Student: The target is a DUF1398 domain-containing protein: MNDQQRQIAQLCKKGAEDNTIDFSEIVKQLIKAGFDRYVVDFCTGNITYYLPNGESLTLKASEEKTPIAELFNIKAIQEAIKEAQLKVINYTYKGFCKKMMVAGCVGYMVSFLGKRAVYFGRTGETHVEYFPK

The starting nanobody, numbered sequentially along its chain, is: QVQLQESGGGSVQAGGSLRLSCVASGSTSDILVMDWYRQAPGKQRELVAGILNTGYTRYGDFVKGRFTISRDNAKNTVYLQMDSLKPEDTAVYYCAALAFTGRGGFVTYWGHGTQVTVSS

Structure prediction before any mutation:
């Protein structure tokens, strides 16, 4: 993994946290830099960016101390995703993450070739959001 | 605006080969992912293969090494080499492009499709 790829991942992470780069632009930048997916783990506070050859970069996201609910609440997860997609007034990435944790989501993966995000709970429940068809 | 034009379809005997091409034109610099899909009569459209603009690929489970997706970035063209064709591969094959819109969103463009017919 080269220094330009590390810089792009760092800029995408900071841009998400600062609400200066939206989801589709993050995906564009990561694809053009050569990444094929990333994983957010709310339990560890880590975000991991992957190259197709298996190399990875793990960055520490901003700390969020919200307890993760035991039950996976699909309806609450879908509402939080919809708010992010519509860019509602007062939307923040930190607010989205907090809502996901309260809804029992322990993390998510975005796959660029798969054209989807997969959200998951601690007992293996999943919710899949596809990119536009 | 992106336009996609497929070519290379036709009729072939089982065990034969075909090579499909998809030429992209228009605002091609915003294309992130290109895919081949197929749709047989009475069936839902299904993924055949996909490729990132950096060259990494995936395939539908039914491909089992028989098809190969590739791209030529200089020509804005994606290819599907189809080998060891079976009658069940008979379908209309569509090219699709996932593109960044410049407004922070995505859009998918579709080609018109090209018919592939495999006779036993």
């Amino acid at each position: 993994m080269n220094d330009q790829q590390r810089q792009i991942a760092q800029l995408c992470k900071k841009g998400a946290e600062d609400n200066t780069i939206d989801f589709s632009e993050i995906v564009k930048q990561l694809i053009k830099a050569g990444f094929d997916r990333y994983v957010v783990d709310f339990c560890t506070g880590n975000i991991t960016y992957y190259l197709p050859n298996g190399e990875s970069l793990t960055l520490k996201a901003s700390e969020e101390k919200t307890p993760i609910a035991e039950l996976f609440n699909i309806k609450a997860i879908q509402e939080a995703i919809k708010e992010a997609q519509l860019k509602v007034i007062n939307y923040t990435y930190k607010g989205f993450c907090k809502k996901m944790m309260v809804a029992g989501c322990v993390g998510y993966m975005v796959s660029f070739l798969g054209k989807r995000a997969v959200y998951f709970g601690r007992t293996g429940e999943t919710h899949v959001e596809y990119f536009p068809k | 605006q992106v336009q996609l034009q497929e070519s290379g379809g036709g009729s072939v005997q089982a065990g034969g080969s075909l090579r499909l091409s998809c030429v992209a034109s228009g605002s091609t610099s915003d294309i992130l992912v290109m895919d081949w899909y197929r749709q047989a009569p009475g069936k839902q459209r299904e993924l055949v293969a996909g490729i990132l603009n950096t060259g990494y690929t995936r395939y539908g489970d039914f491909v089992k090494g028989r098809f190969t997706i590739s791209r030529d970035n200089a020509k804005n063209t994606v290819y599907l080499q189809m080998d060891s064709l079976k009658p069940e591969d008979t379908a209309v094959y569509y090219c699709a492009a996932l593109a960044f819109t410049g407004r922070g969103g995505f859009v998918t463009y579709w080609g018109h499709g090209t018919q592939v017919t495999v006779s036993s």

Tutor: Every structure and every effect on binding here is a computed prediction, not a measurement.

Student: The first variant is T54S/R58I. The binder's T54 only grazes target I31, K32 and G34. Its R58 rests on target L113 and hydrogen-bonds to that backbone, close to the target's like-charged R116. What happens?

Tutor: Binding is predicted to weaken sharply, so the start remains the working design. No reliable pose emerges, and the two mutations' effects cannot be separated.

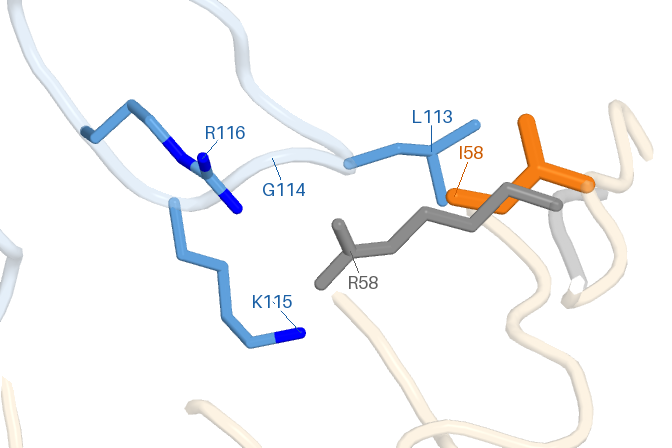
R58I is shown by target L113, G114, K115 and R116, with the old side chain gray, the new one orange and target residues blue. Dashes in these pictures mark polar contacts in a single prediction; the discussion ignores those that don't recur across predictions.

Student: What about D35E? The aspartate forms a salt bridge with target K115.

Tutor: Predicted binding weakens, and D35 stays. Glutamate keeps the bridge and packs against K115, but binder V33 loses its contact with that lysine. The extra methylene may shift K115 unfavorably in this setting.

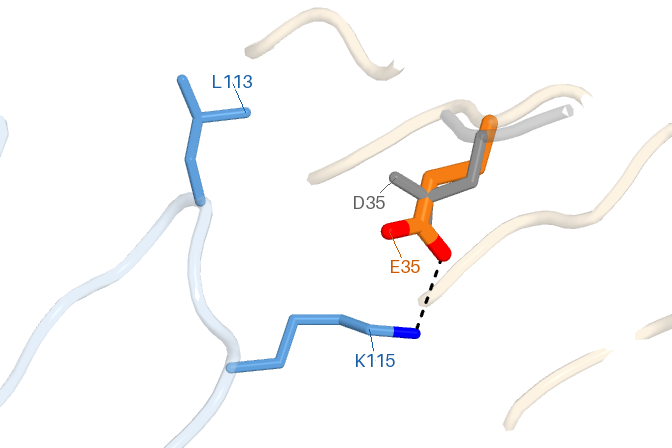
D35E is shown beside target L113 and K115.

Student: And Y56V, where the tyrosine lies against target P52 and L113?

Tutor: That is predicted to strengthen binding, and it enters the working design. Valine touches the same two residues, which suggests that a compact hydrophobic group serves this nonpolar patch without the ring or hydroxyl.

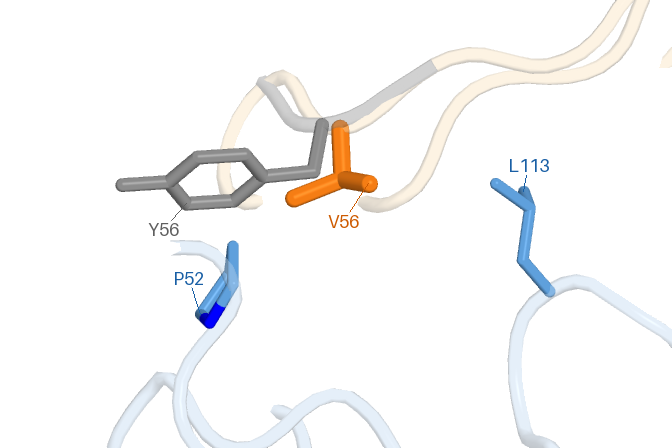
Y56V is shown with target P52 and L113.

Student: Next is G50F/F106Y. G50 brushes target L113, while F106 in CDR3 sits among target F23, S24, V27, F131 and P132.

Tutor: The prediction is much weaker binding, with no dependable pose, so neither is kept. A ring may not fit in place of glycine, or tyrosine's hydroxyl may suit the largely hydrophobic pocket poorly.

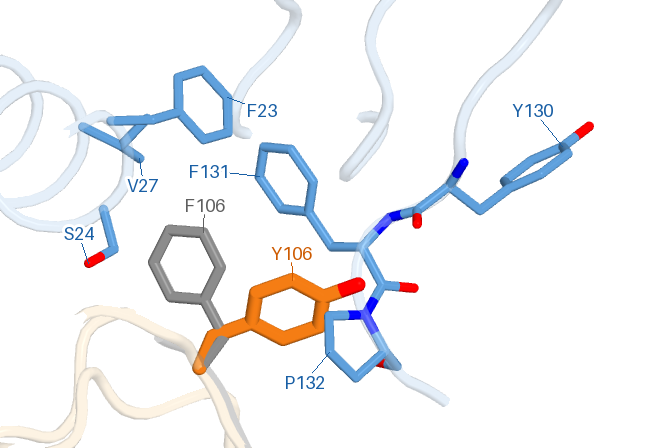
F106Y is overlaid on the working design's pose, among target F23, S24, V27, F131 and P132.

Student: How does S29P/D35Y fare? S29 makes a backbone hydrogen bond to target K32, and D35 pairs with target K115.

Tutor: Modelled binding weakens greatly, and the pair is dropped. The binder cannot be placed with confidence. Tyrosine removes the charge facing K115 and proline restricts the CDR1 backbone, so either could be responsible.

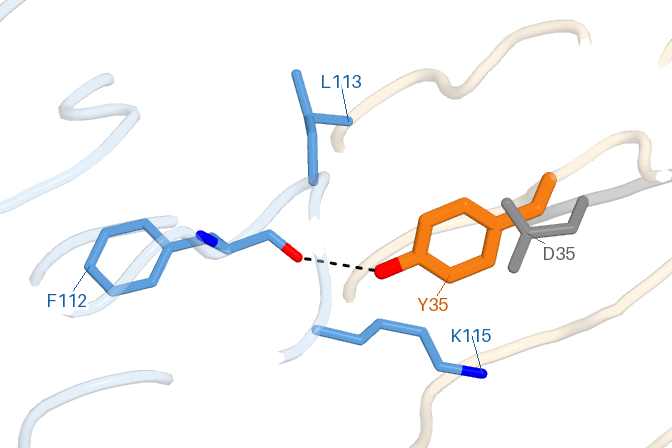
D35Y is shown near target F112, L113 and K115.

Student: What of R58N/L98F? R58 now touches target L113 and G114, keeps its hydrogen bond, and lies near the target's positive K115 and R116. L98 contacts target K115 and F131.

Tutor: Together they are predicted to strengthen binding, and both are carried forward. N58 rests on L113 without the hydrogen bond, and F98 keeps leucine's partners. Asparagine may relieve charge repulsion, while the ring may fit better against F131. The gain comes despite three losses: binder Y37's hydrogen bond to target K115, V56's contact with target L113, and F106's with target P132.

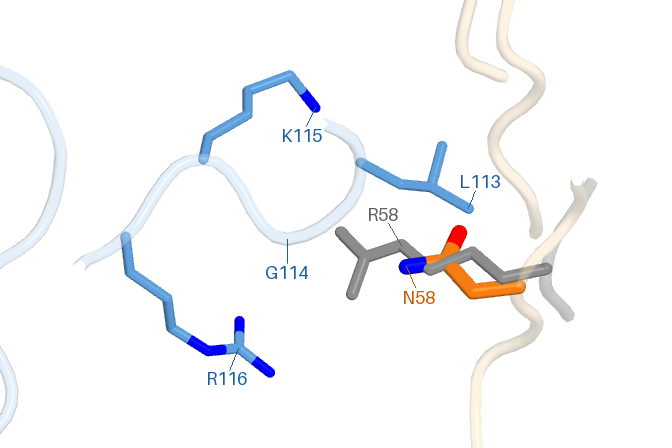
R58N is shown with target L113, G114, K115 and R116.

Student: Then comes S29D/D35E, at the residues that bond to target K32 and K115.

Tutor: Stronger binding is predicted, and the working design takes both. D29 keeps the backbone hydrogen bond, and E35 adds packing to its salt bridge. Binder D30 gains a salt bridge to target K28, V56 and F106 recover their lost contacts, and binder L52 leaves target I31.

D35E alone weakened predicted binding earlier, so context appears to matter. Another negative charge near the target's helical lysines may help, or the intervening mutations may make room for glutamate.

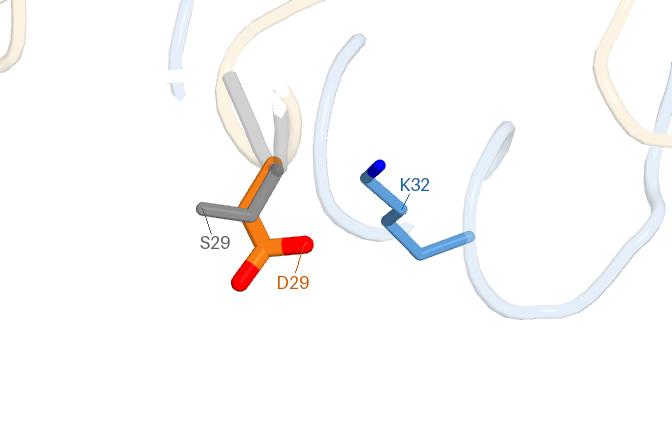
S29D is shown beside target K32.

Student: What does L32Q/F100G do? L32 leans on target K28 and I31, and F100 on target S24, E25 and K28.

Tutor: It is expected to weaken binding severely and is set aside. The binder adopts a different pose, with Q32 against target V102 and G100 making no lasting contact. The two hydrophobic side chains probably help seat the loops on the target helix, though their separate shares are unknown.

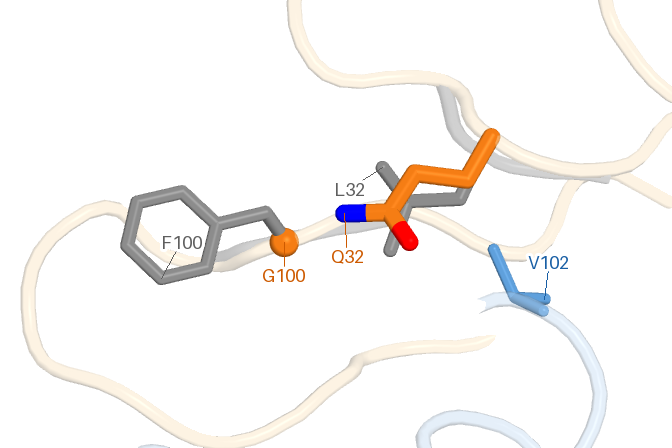
L32Q/F100G is shown with target V102, the earlier binder overlaid on the variant's pose.

Student: And V107I? That valine has no consistent contact with the target.

Tutor: Predicted binding is essentially unchanged, so V107 stays. Isoleucine makes no lasting contact either, which probably explains the tolerance, although binder L52 regains target I31.

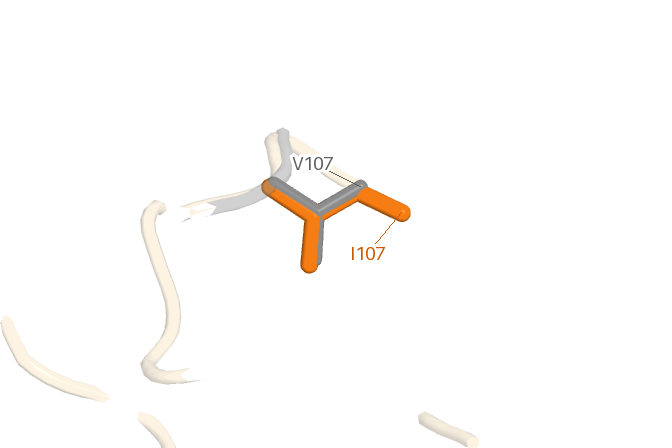
V107I is shown with no target residue near enough to draw.

Student: How about L52Y? The leucine nestles against target D36, F112 and L113.

Tutor: Computed binding becomes far weaker, and leucine is retained. There is no trustworthy pose to inspect, but the longer, rigid ring with its polar tip plausibly crowds this site.

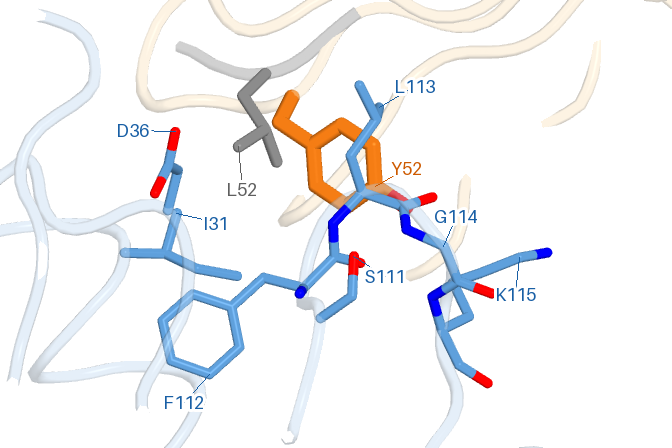
L52Y is overlaid on the working design's pose, near target I31, D36, F112 and L113.

Student: Next is D30S/F106Y. D30 pairs with target K28, and F106 occupies the pocket around target F23, V27 and F131.

Tutor: A large weakening is predicted, with no reliable placement, and both are discarded. Serine cannot form the salt bridge. Both variants containing F106Y fare badly, which casts suspicion on the hydroxyl, but each carries another mutation.

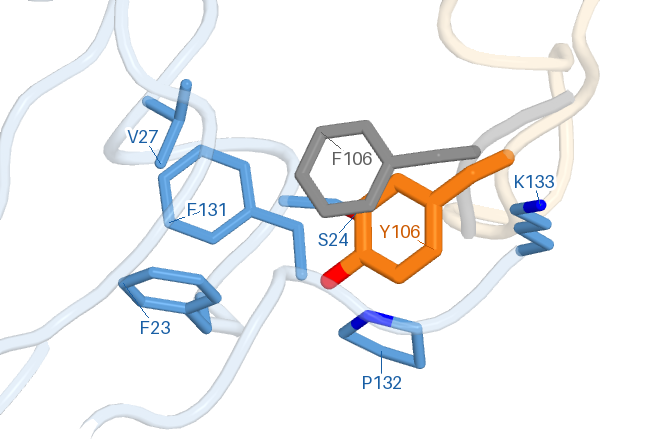
F106Y is overlaid on the working design's pose, with target F23, S24, V27, F131, P132 and K133.

Student: What about V56W/F106T? V56 touches target P52 and L113, and F106 is in that same pocket.

Tutor: This variant is predicted to bind much more weakly and is not kept. Its pose is uncertain. Threonine may leave the pocket underfilled, and tryptophan may be too bulky where valine suffices.

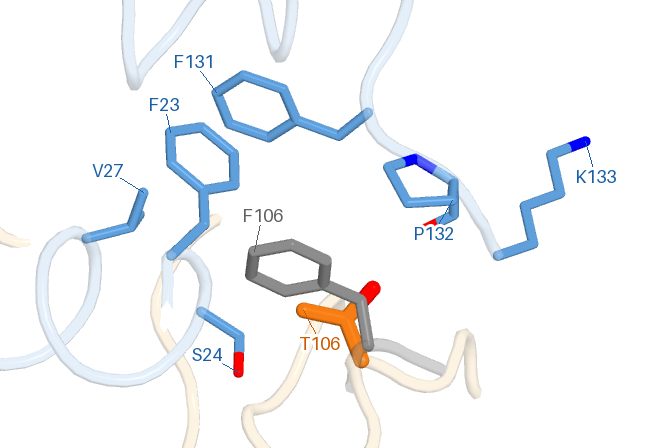
F106T is overlaid on the working design's pose, among target F23, S24, V27, F131 and P132.

Student: And G104I/F106L? G104 just skims target D22, S24 and K87, beside the pocket holding binder F106.

Tutor: Modelled binding weakens steeply, leaving the working design as it is. No convincing pose appears. Leucine is hydrophobic but may lack the flat surface that suits target F23 and F131, or branched isoleucine may distort the loop.

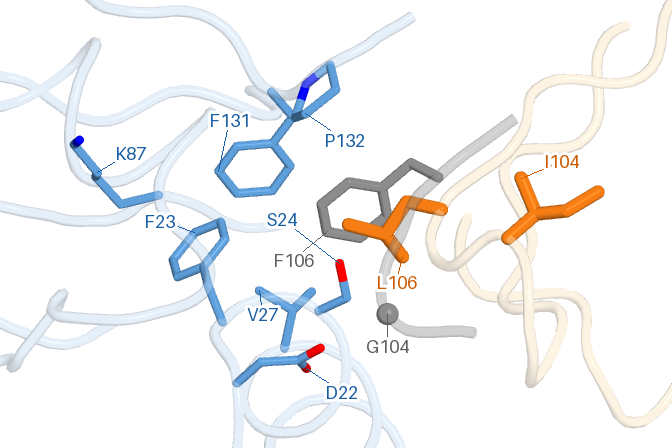
G104I/F106L is shown with target D22, F23, S24, V27, K87, F131 and P132.

Student: What happens with V56I/G104P? V56 lies on target P52 and L113, and G104 makes those same glancing contacts.

Tutor: Binding is predicted to stay about level, so neither is adopted. I56 keeps L113 but loses P52, P104 meets target D22, and binder L52 regains target I31. Small gains and losses may cancel, and glycine is apparently not essential at 104.

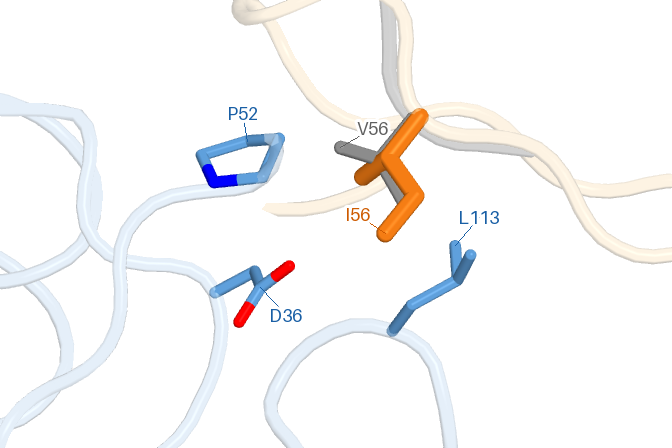
V56I is shown near target D36, P52 and L113.

Student: How does F98E do? The ring lies against target K115 and F131.

Tutor: It greatly weakens predicted binding, so F98 remains. No pose is reliable. Although glutamate could in principle pair with K115, this spot seems to need hydrophobic packing, and binder E35 already supplies a countercharge.

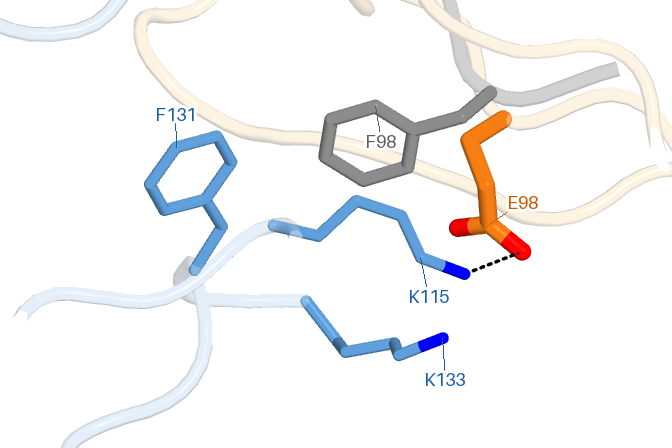
F98E is shown with target K115, F131 and K133.

Student: And G104R, at the glycine that lightly brushes target D22, S24 and K87?

Tutor: Weaker binding is expected, and glycine stays. Arginine finds no steady partner, and binder G105 loses its backbone hydrogen bond to target S24, suggesting that the loop shifts.

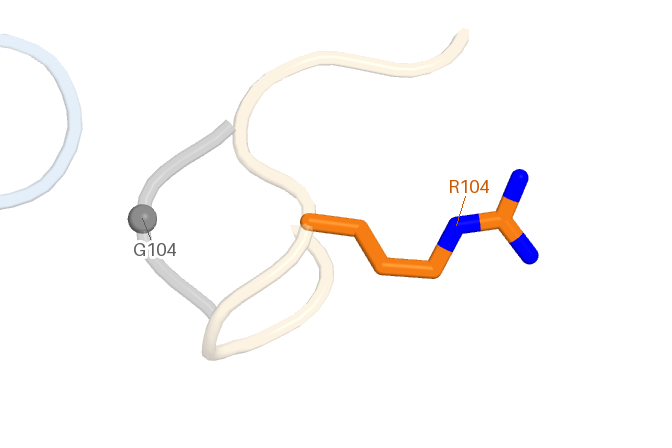
G104R is shown with the earlier binder overlaid on the variant's pose and no target residue near enough to draw.

Student: Which design comes out best overall?

Tutor: The one carrying S29D/D35E/Y56V/R58N/L98F. It has a confidently modelled interface and is predicted to bind far more strongly than the start.

Its sequence is: QVQLQESGGGSVQAGGSLRLSCVASGSTDDILVMEWYRQAPGKQRELVAGILNTGVTNYGDFVKGRFTISRDNAKNTVYLQMDSLKPEDTAVYYCAAFAFTGRGGFVTYWGHGTQVTVSS

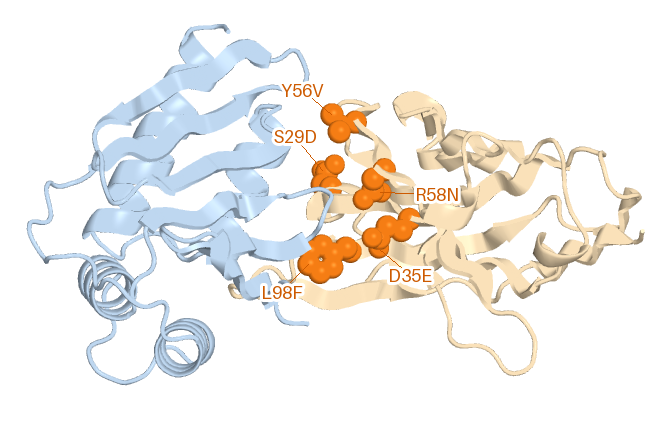
The final complex is shown with the target pale blue, the binder pale orange and the mutated side chains as orange spheres.

Student: So what does this target want from a binder?

Tutor: The predictions favor hydrophobic packing supported by acidic residues. In CDR3, that means phenylalanine at 106 for the pocket around target F23, V27 and F131, and at 98 against target K115 and F131. Binder F100 and L32 cover the helix around target K28. In CDR2, they favor modest, uncharged side chains around target L113: leucine at 52, valine at 56 and asparagine at 58. Acids at binder 30 and 35 pair with target K28 and K115, while binder D29 and G105 make backbone hydrogen bonds to target K32 and S24.

They argue against tyrosine at 52, glutamate at 98 and arginine at 104. Less certainly, because the evidence comes from paired mutations, they also discourage replacing F106, removing the acid at 35, stripping the packing at 32 and 100, or putting large rings at 50 and 56.